# Reshaping a minibinder against SBDS

The target was the eukaryotic ribosome maturation protein SBDS, with this sequence: MSRAVKQPVGQKRLTNIAVVRLKKAGKRFEIACYRNKINDWRAGIEKDLDEVLQTTTVFANVGKGVHAKKEELMEAFGTADEEQICREILAKGDVQVSDKERRAELDNLFKDVAQVLVEKTVNPDTGRPYTHTMLERALRDTHFNPDPKKSAKQQALESMVM

The 68-residue minibinder began as: QKIRKFNIVPKEIFEKFKGYEKVVLIYITLRVDDDGKEYLLAILDVLDKDGNIHEPSHEIDIEKFLNQ

The two are predicted to dock like this:
């Protein structure tokens, strides 16, 4: 028997942190953000910086906990105001996505495409849908490569020709 | 050659032609109209029980069809 302890808040913070990186003046600067808030901030939906940043600190390397040096901040940004620099990194920086996260996102999209086919299509010989497993196998056999820029519905229909 | 490994069709198209022997999705194509609007079209044939094409190839607007 497992205990369901500290699932909502602590797990969210641990599993939902992303690094945003900006290269400036030949150096790399990073901040730690809540992954699900970055798009909201950039779209102007979220306006409270404390809801987006895990900490208002500029790092040379978030993963190692190495803070950026004040002289490097002054050289690259013209200020040592870390809040101002965090805002610039949020606006202009690149969100770092691990290879594991990327594979998981693509795998989920692949399964979503198969599920759309289950729901929207049939085998014309039987009048019944193929199973999800059969469609997954068929998509792999045709070397279907999910594109995160397209909806699962659009890709499902494109896959029908493959 | 546009016929794929698994023969599969949208459910609503299958029901429309349920009395025929076979509906074959030939391919999907992109058409751009004069205003630059893009249409994703499915091209299909409907075969009778003798294997003859009952109707000419059909163009189905997939996005419109799926959003019904």
């Amino acid at each position: 028997m497992s205990r369901a302890v500290k699932q909502p808040v602590g797990q969210k913070r641990l599993t939902n942190i992303a690094v945003v990186r900006l290269k400036k003046a030949g150096k790399r600067f990073e901040i730690a953000c809540y992954r699900n808030k970055i798009n909201d901030w950039r779209a102007g939906i979220e306006k409270d910086l404390d809801e987006v940043l895990q900490t208002t600190t500029v790092f040379a390397n978030v993963g190692k906990g190495v803070h950026a040096k004040k002289e490097e901040l002054m050289e690259a940004f013209g200020t040592a105001d870390e809040e101002q620099i965090c805002r610039e990194i949020l606006a202009k920086g690149d969100v770092q996505v691990s290879d594991k996260e990327r594979r998981a996102e693509l795998d989920n999209l692949f399964k979503d495409v198969a599920q759309v086919l289950v729901e929207k299509t049939v085998n014309p010989d039987t009048g019944r849908p193929y199973t999800h497993t059969m469609l997954e196998r068929a998509l792999r056999d045709t070397h279907f490569n999910p594109d995160p820029k397209k909806s699962a519905k659009q890709q499902a229909l494109e896959s029908m020709v493959m | 050659q546009k016929i794929r490994k698994f023969n599969i069709v949208p459910k609503e198209i299958f029901e429309k032609f349920k009395g025929y022997e076979k509906v074959v999705l030939i391919y999907i194509t992109l058409r751009v109209d004069d205003d630059g609007k893009e249409y994703l079209l499915a091209i299909l044939d409907v075969l009778d029980k003798d294997g003859n094409i009952h109707e000419p190839s059909h163009e189905i607007d997939i996005e419109k069809f799926l959003n019904q």

The site lay toward the end of the target sequence. It comprised helical residues from Leu117 to Lys120, a loop from Thr121 to Tyr130, a helical stretch from Met134 to Thr142, and the region from Lys153 to Met162.

Every structure here, and every gain or loss, was computed rather than measured. Each round applied substitutions to the parent, the best design up to that point. The first parent was the starting design, which could not be placed reliably on the target.

## 1. V9D and L25M

We begin with V9D, in the binder's opening loop, and L25M, in its first strand. The pair underperformed in silico. It added a negative charge and a more flexible hydrophobic side chain, but neither version had a dependable placement, so contacts could not explain the decline.

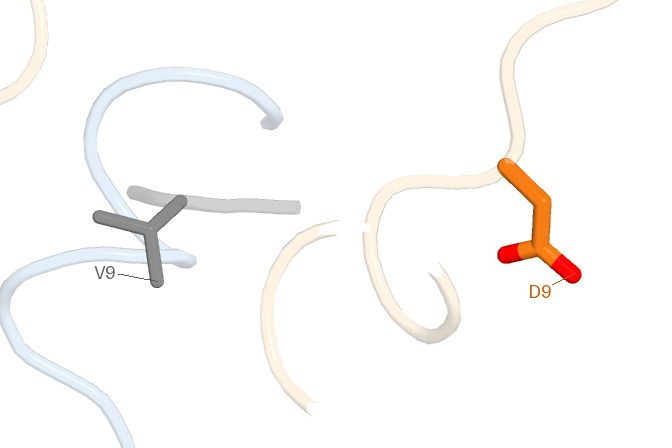
V9D, with the parent overlaid on the new pose and no target residue near enough to draw; close-ups show old side chains in gray, new ones in orange and target residues in blue. Each close-up shows one of several predicted models, with close polar atoms joined by dashes; a bond that most other predictions lack is treated as absent in the text.

## 2. N7Q and P10A

N7Q and P10A, both in the opening loop, were predicted to weaken binding. One lengthened an amide side chain and the other removed proline's restraint on the backbone. The binder's position stayed uncertain, and the parent was kept.

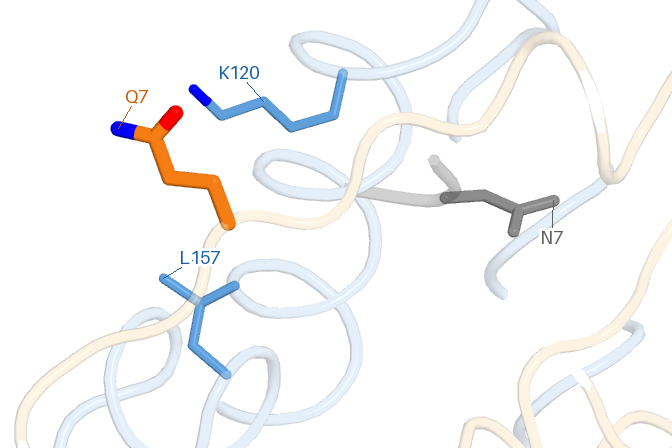
N7Q, with the parent overlaid on the new pose, beside target Lys120 and Leu157.

## 3. I8N and F14L

With I8N in the loop and F14L in the first helix, the design underperformed in silico. A hydrophobic residue became polar and an aromatic ring was removed, again without a trustworthy interface to inspect.

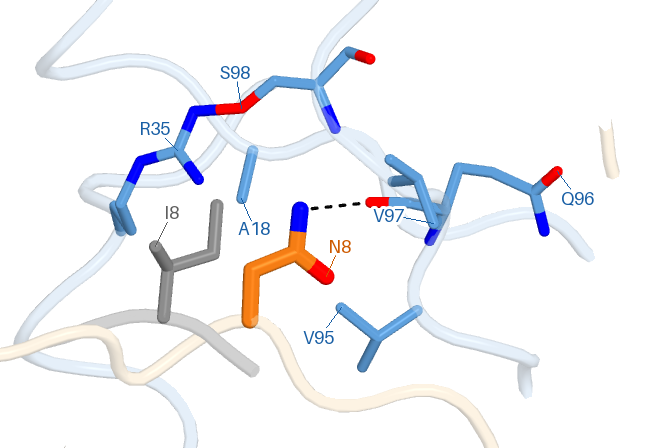
I8N, with the parent overlaid on the new pose, near target Ala18, Arg35 and Val95 to Ser98.

## 4. F6M and V9Q

The loop substitutions F6M and V9Q were predicted to weaken binding. They exchanged a rigid ring and a compact hydrophobic group for flexible chains, and the complex remained unresolved.

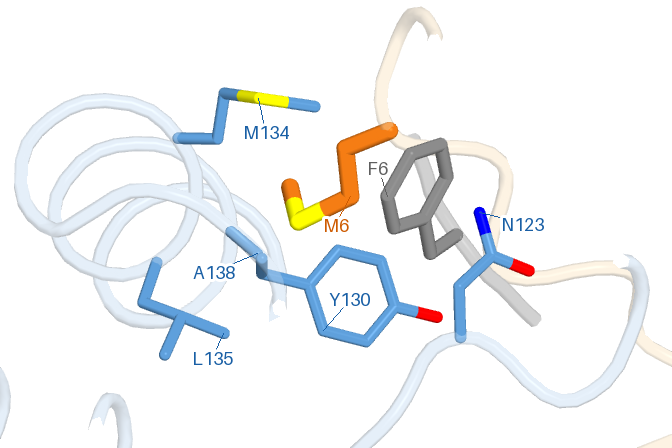
F6M, with the parent overlaid on the new pose, among target Asn123, Tyr130, Met134, Leu135 and Ala138.

## 5. N7D and K11P

Next came N7D in the loop and K11P at the start of the first helix, which together underperformed in silico. Both made the binder's net charge more negative, and proline also removed a backbone hydrogen-bond donor. No reliable contacts showed whether either effect mattered.

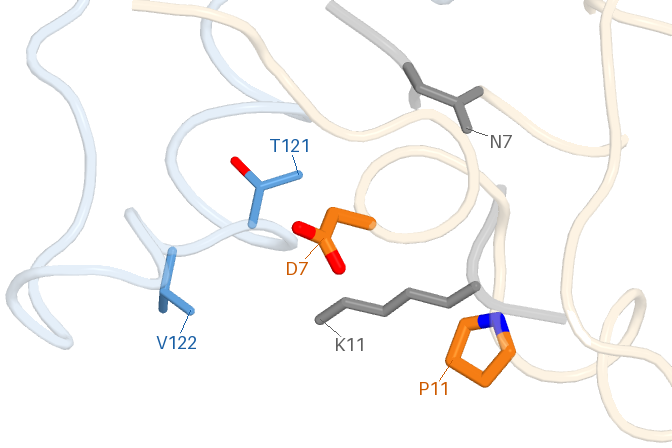
N7D and K11P, with the parent overlaid on the new pose, near target Thr121 and Val122.

## 6. I8V, Y27L and I28F

Combining I8V in the loop with Y27L and I28F in the first strand weakened predicted binding. The loop side chain shrank, while the strand lost a ring at one position and gained one at the next. The binder still had no settled orientation.

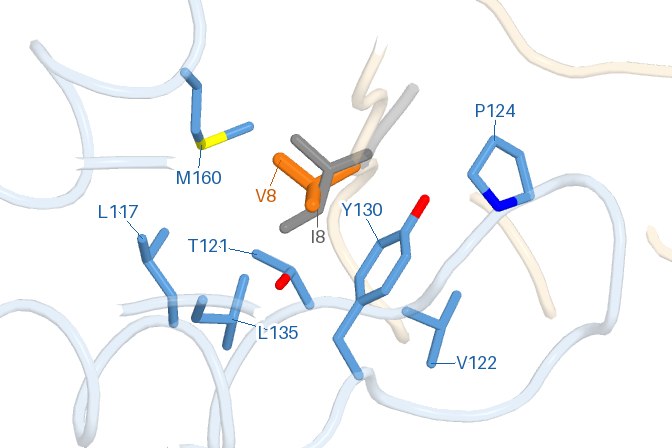
I8V amid target residues including Leu117, Thr121, Tyr130 and Leu135.

## 7. I8Q and V23I

I8Q in the loop and V23I in the first strand underperformed the parent in silico. Every replacement of binder Ile8 up to this point had accompanied a decline, though always with other substitutions and never with a credible structure.

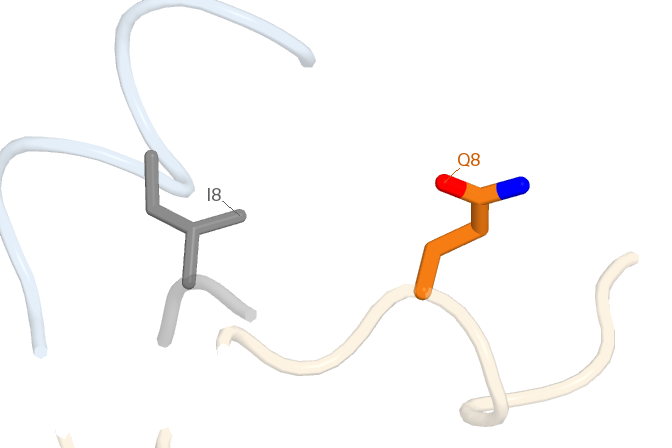
I8Q, with the parent overlaid on the new pose and no target residue within drawing distance.

## 8. V9F and I62L

Predicted binding weakened with V9F in the loop and I62L in the second helix. Both positions stayed hydrophobic, one larger and one differently branched, but the docking was too uncertain to interpret.

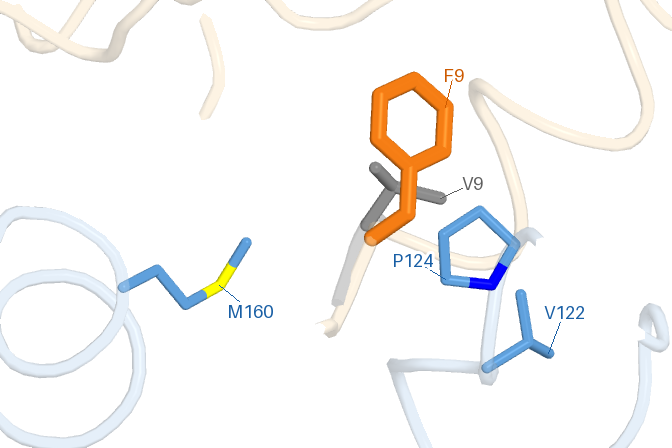
V9F beside target Val122, Pro124 and Met160.

## 9. R4V, K5L and F14E

A variant carrying R4V and K5L in the loop and F14E in the first helix underperformed in silico. Two positive charges gave way to hydrophobic groups, and a ring to an acid. No defined interface emerged, and the starting design remained the parent.

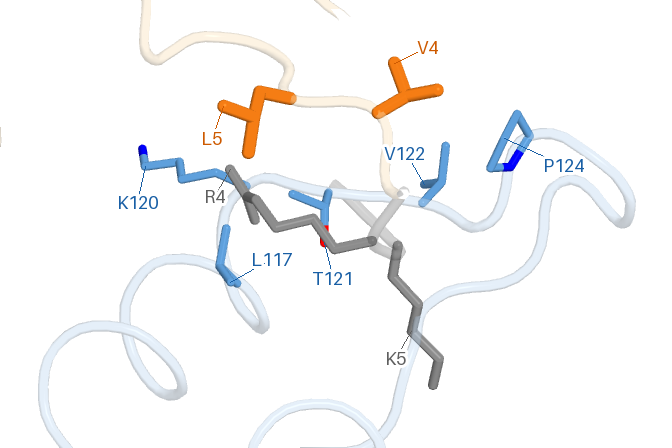
K5L and R4V, with the parent overlaid on the new pose, near target Leu117, Lys120, Thr121, Val122 and Pro124.

## 10. F6L and I28Y

F6L in the loop and I28Y in the first strand were predicted to strengthen binding greatly, and this variant became the parent.

Now there was a well-defined complex to read. Binder Leu6 rested against target Tyr130, Met134 and Ala138, while binder Tyr28 lay against target Met160 and Val161. Both patches are largely hydrophobic. Leucine may have fitted the first more easily than phenylalanine, and tyrosine offered a broad face to the second.

The credit belonged to the pair, since neither was tried alone. A ring at position 28 was no guarantee, as phenylalanine had not rescued round 6.

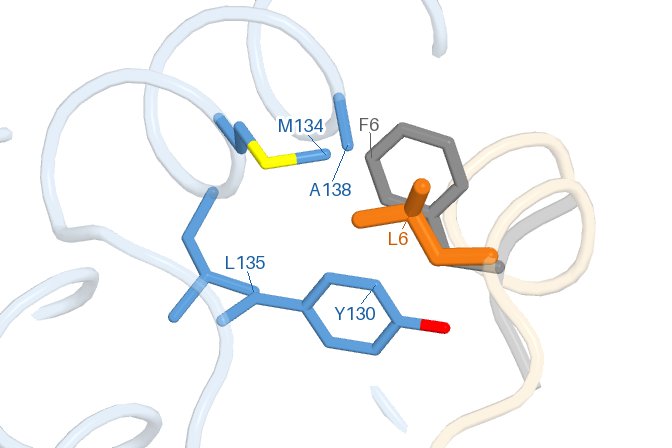
F6L among target Tyr130, Met134, Leu135 and Ala138.

## 11. I3V and L6I

Two conservative loop substitutions, I3V and L6I, underperformed heavily in silico and were dropped.

In the parent, binder Ile3 grazed target Leu117, Ala138, Leu139, Thr142 and Ser159, and binder Leu6 occupied the patch around target Met134. The variant could no longer be placed reliably. Valine is shorter than isoleucine, and isoleucine branches nearer the backbone than leucine, so this surface may have been sensitive to reach, shape or both.

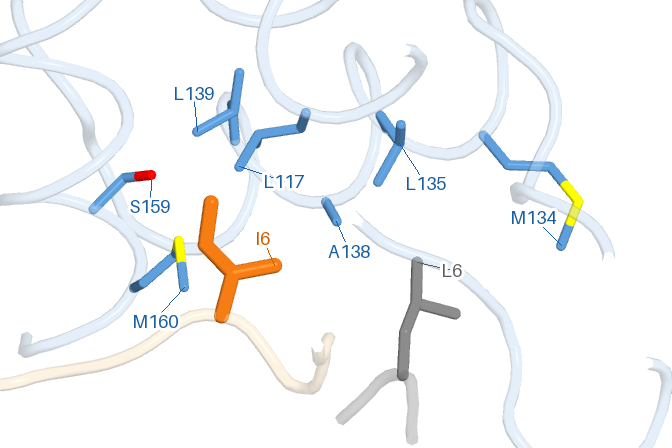
L6I, with the variant overlaid on the parent's pose, near target residues including Met134, Leu135, Ala138 and Leu139.

## 12. F14Y and K22M

F14Y in the first helix, with K22M in the first strand, was predicted to weaken binding, so the parent stood.

Binder Tyr14 touched target Val122, Pro124 and Gly127, just as phenylalanine had. Binder Lys22, however, had formed a salt bridge with target Asp125, and uncharged methionine found no lasting partner. Farther away, binder Leu66 gained contact with target Lys120, while binder Phe65 lost its hold on target Lys120 and Met160. The missing salt bridge was a plausible cause, though it was not isolated.

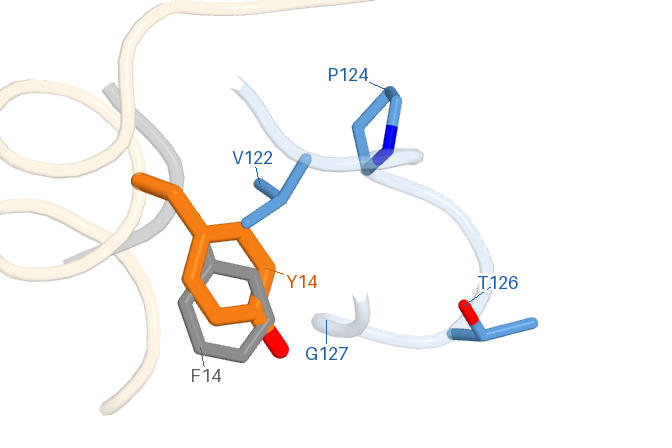
F14Y beside target Val122, Pro124, Thr126 and Gly127.

## 13. K2M, V23R and L66A

This round brought K2M in the loop, V23R in the first strand and L66A in the second helix. The design underperformed in silico and was set aside.

Binder residue 2 moved from target Thr142 to Ala138. Binder Val23 had brushed target Pro124, whereas arginine made no consistent contact. Binder Ala66 touched target Lys153 and Gln154 but lacked leucine's backbone hydrogen bond to Lys153.

The salt bridge from binder Lys22 also vanished, as did binder Phe65's backbone hydrogen bond to target Lys120 and its contact with Met160. Such scattered losses suggested that the binder had shifted.

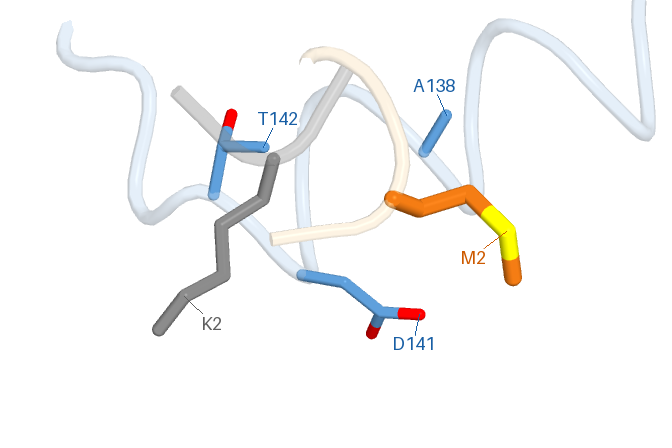
K2M near target Ala138, Asp141 and Thr142.

## 14. K2T, N7G and F14Y

With K2T and N7G in the loop and F14Y in the first helix, the variant outperformed its parent in silico by a wide margin. All three were carried forward.

Binder Thr2 touched target Asp141 as well as Thr142, which lysine had already reached. Its neighbors joined in: binder Gln1 made a backbone hydrogen bond to target Asp141, and binder Ile3 made one to target Thr142 while settling against Ala138. Binder Tyr14 added target Thr126 to the ring's earlier contacts.

There were costs. Binder Asn7 had touched target Pro124 and made a backbone hydrogen bond to Tyr130, whereas glycine only skimmed Pro124. Binder Pro10 left target Met160, and binder Lys11 left target Lys120.

Perhaps glycine's flexibility and the shorter threonine let the opening segment lie closer to the target helix. F14Y had also appeared in round 12, so its effect could not be separated from that of its companions.

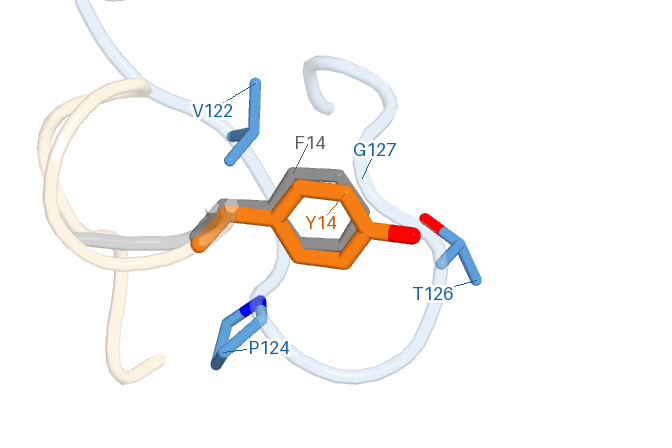
F14Y against target Val122, Pro124, Thr126 and Gly127.

## 15. Q1Y, V9L and I62V

Q1Y and V9L in the loop, with I62V in the second helix, were predicted to weaken binding sharply and were not kept.

The substituted positions retained their partners. Binder residue 1 still bonded to target Asp141, residue 9 still paired backbones with target Val122 and touched Pro124, and residue 62 still met target Leu157.

Elsewhere, binder Pro10 and Lys11 regained their former contacts, but binder Ile8, Tyr14 and Lys22 lost target Leu135, Thr126 and Asp125, respectively. The larger leucine may have nudged the binder along the target loop, although the local contacts did not explain the drop.

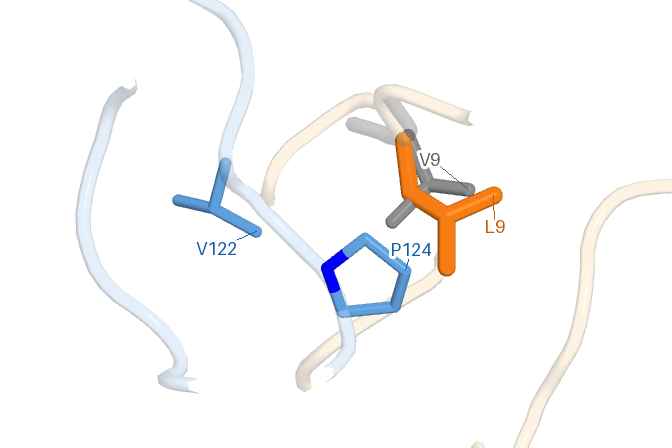
V9L beside target Val122 and Pro124.

## 16. V23I and Y28A

The first-strand pair V23I and Y28A underperformed in silico, leaving the parent in place.

Binder Ile23 sat more firmly on target Pro124 than valine had, but binder Ala28 scarcely reached target Met160 and Val161. Removing the ring probably left that hydrophobic patch poorly covered. Binder Ile8 also traded target Leu117 for Val122, and binder Tyr14 and Phe65 lost target Thr126 and Thr121, respectively.

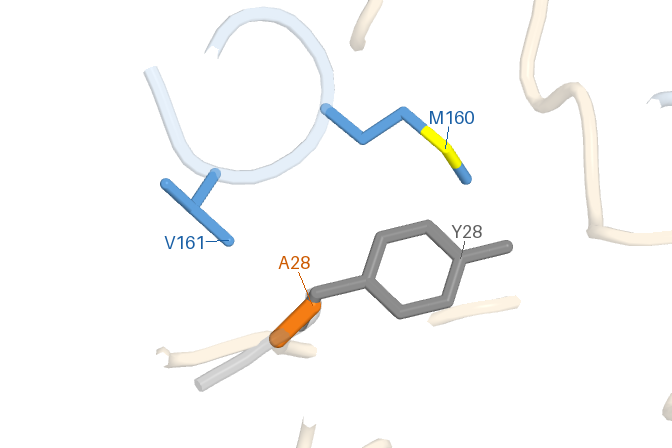
Y28A near target Met160 and Val161.

## 17. V9D and F65E

Predicted binding weakened greatly with V9D in the loop and F65E in the second helix, and the variant was discarded.

Binder Val9 had lain along target Val122 and Pro124, and binder Phe65 had spanned target Lys120, Thr121, Leu157 and Met160. With acids at both positions, the complex lost its defined arrangement. Burying charges against these mostly nonpolar surfaces would probably be costly, even with target Lys120 nearby.

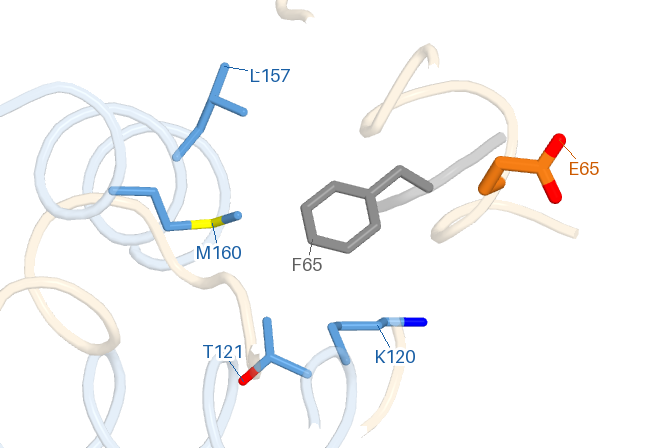
F65E, with the variant overlaid on the parent's pose, among target Lys120, Thr121, Leu157 and Met160.

## 18. V9I, V23I and L40K

V9I in the loop, V23I in the first strand and L40K in the second strand underperformed badly in silico. The parent was retained.

Binder Ile9 kept valine's contacts, and binder Ile23 leaned on target Pro124. Binder Lys40 touched target Leu157, as leucine had, and also Val161, bringing a charge beside hydrophobic residues.

Despite new contacts, including one from binder Arg4 to the backbone of target Val161, the links to target Leu135, Thr126 and Asp125 broke as in round 15. Both variants enlarged binder residue 9, hinting that extra bulk there disturbed the fit.

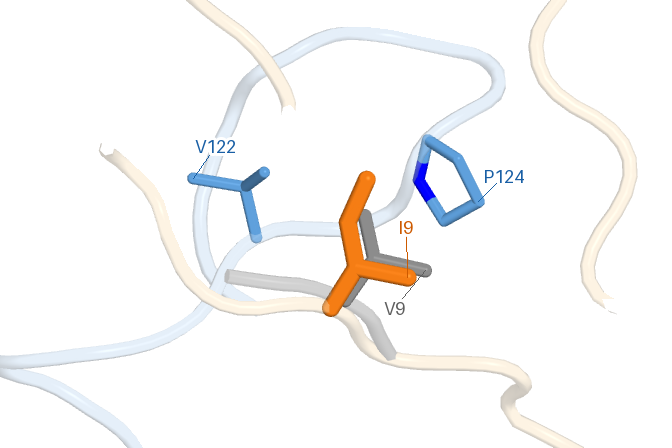
V9I next to target Val122 and Pro124.

## 19. R4Q, Y28H and L30F

R4Q in the loop, together with Y28H and L30F in the first strand, was predicted to weaken binding substantially and was not adopted.

Binder Gln4 formed a backbone-to-backbone hydrogen bond with target Met162, which arginine had only brushed. Binder His28 kept tyrosine's partners and added a hydrogen bond to the backbone of target Met160. Binder Phe30 grazed target Val161 but lost leucine's light touch on Leu157.

Meanwhile, binder Thr2, Ile8 and Tyr14 lost target Asp141, Leu135 and Thr126, respectively. The new hydrogen bonds apparently did not make up for those losses or for the smaller, more polar ring at position 28.

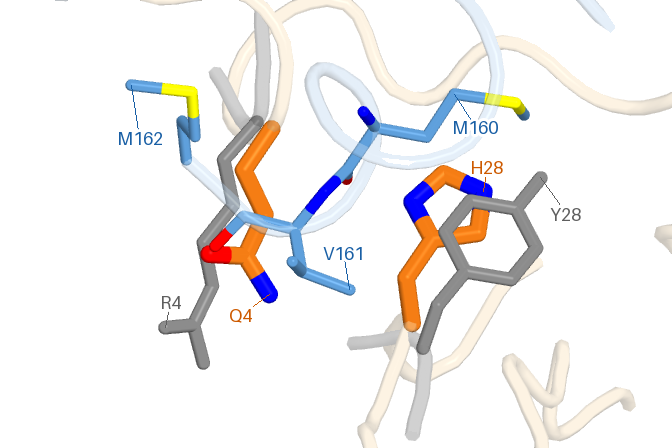
Y28H and R4Q near target Met160, Val161 and Met162.

## What the predictions favored

The best design came from round 14. It carried K2T, F6L, N7G, F14Y and I28Y, had a confidently modelled interface, and far outperformed the start in silico.

Its sequence was: QTIRKLGIVPKEIYEKFKGYEKVVLIYYTLRVDDDGKEYLLAILDVLDKDGNIHEPSHEIDIEKFLNQ

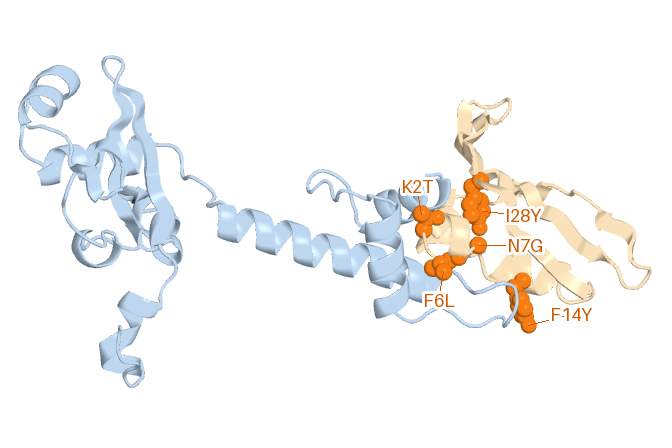
The final complex, with the target in pale blue, the binder in pale orange and side chains that differ from the start as orange spheres.

The predictions favored an opening segment fitted closely to the target. Binder Gln1, Thr2 and Ile3 followed target Ala138 to Thr142, using backbone hydrogen bonds and side-chain packing. Binder Leu6 covered target Tyr130 and Ala138, and binder Ile8 sat among target Leu117, Thr121, Tyr130 and Leu135. Aliphatic side chains suited positions 3, 6 and 8, with glycine accommodated at 7.

Along the target loop, they favored a compact valine at binder position 9, pairing backbones with target Val122, an aromatic ring at 14 over target Pro124, and a positive charge at 22 for target Asp125.

Near the target's end, they favored binder Tyr28 over target Met160 and Val161, with hydrophobic binder Leu40, Ile62 and Phe65 around target Leu157. Binder residues 66 to 68 added hydrogen bonds to target Lys120 and Lys153.

The changes to avoid, as inferred from substitutions made in combination, were charges at binder positions 9, 40 and 65, extra bulk at 9, a smaller side chain at 28, loss of the charge at 22, and even modest reshaping at 3 and 6.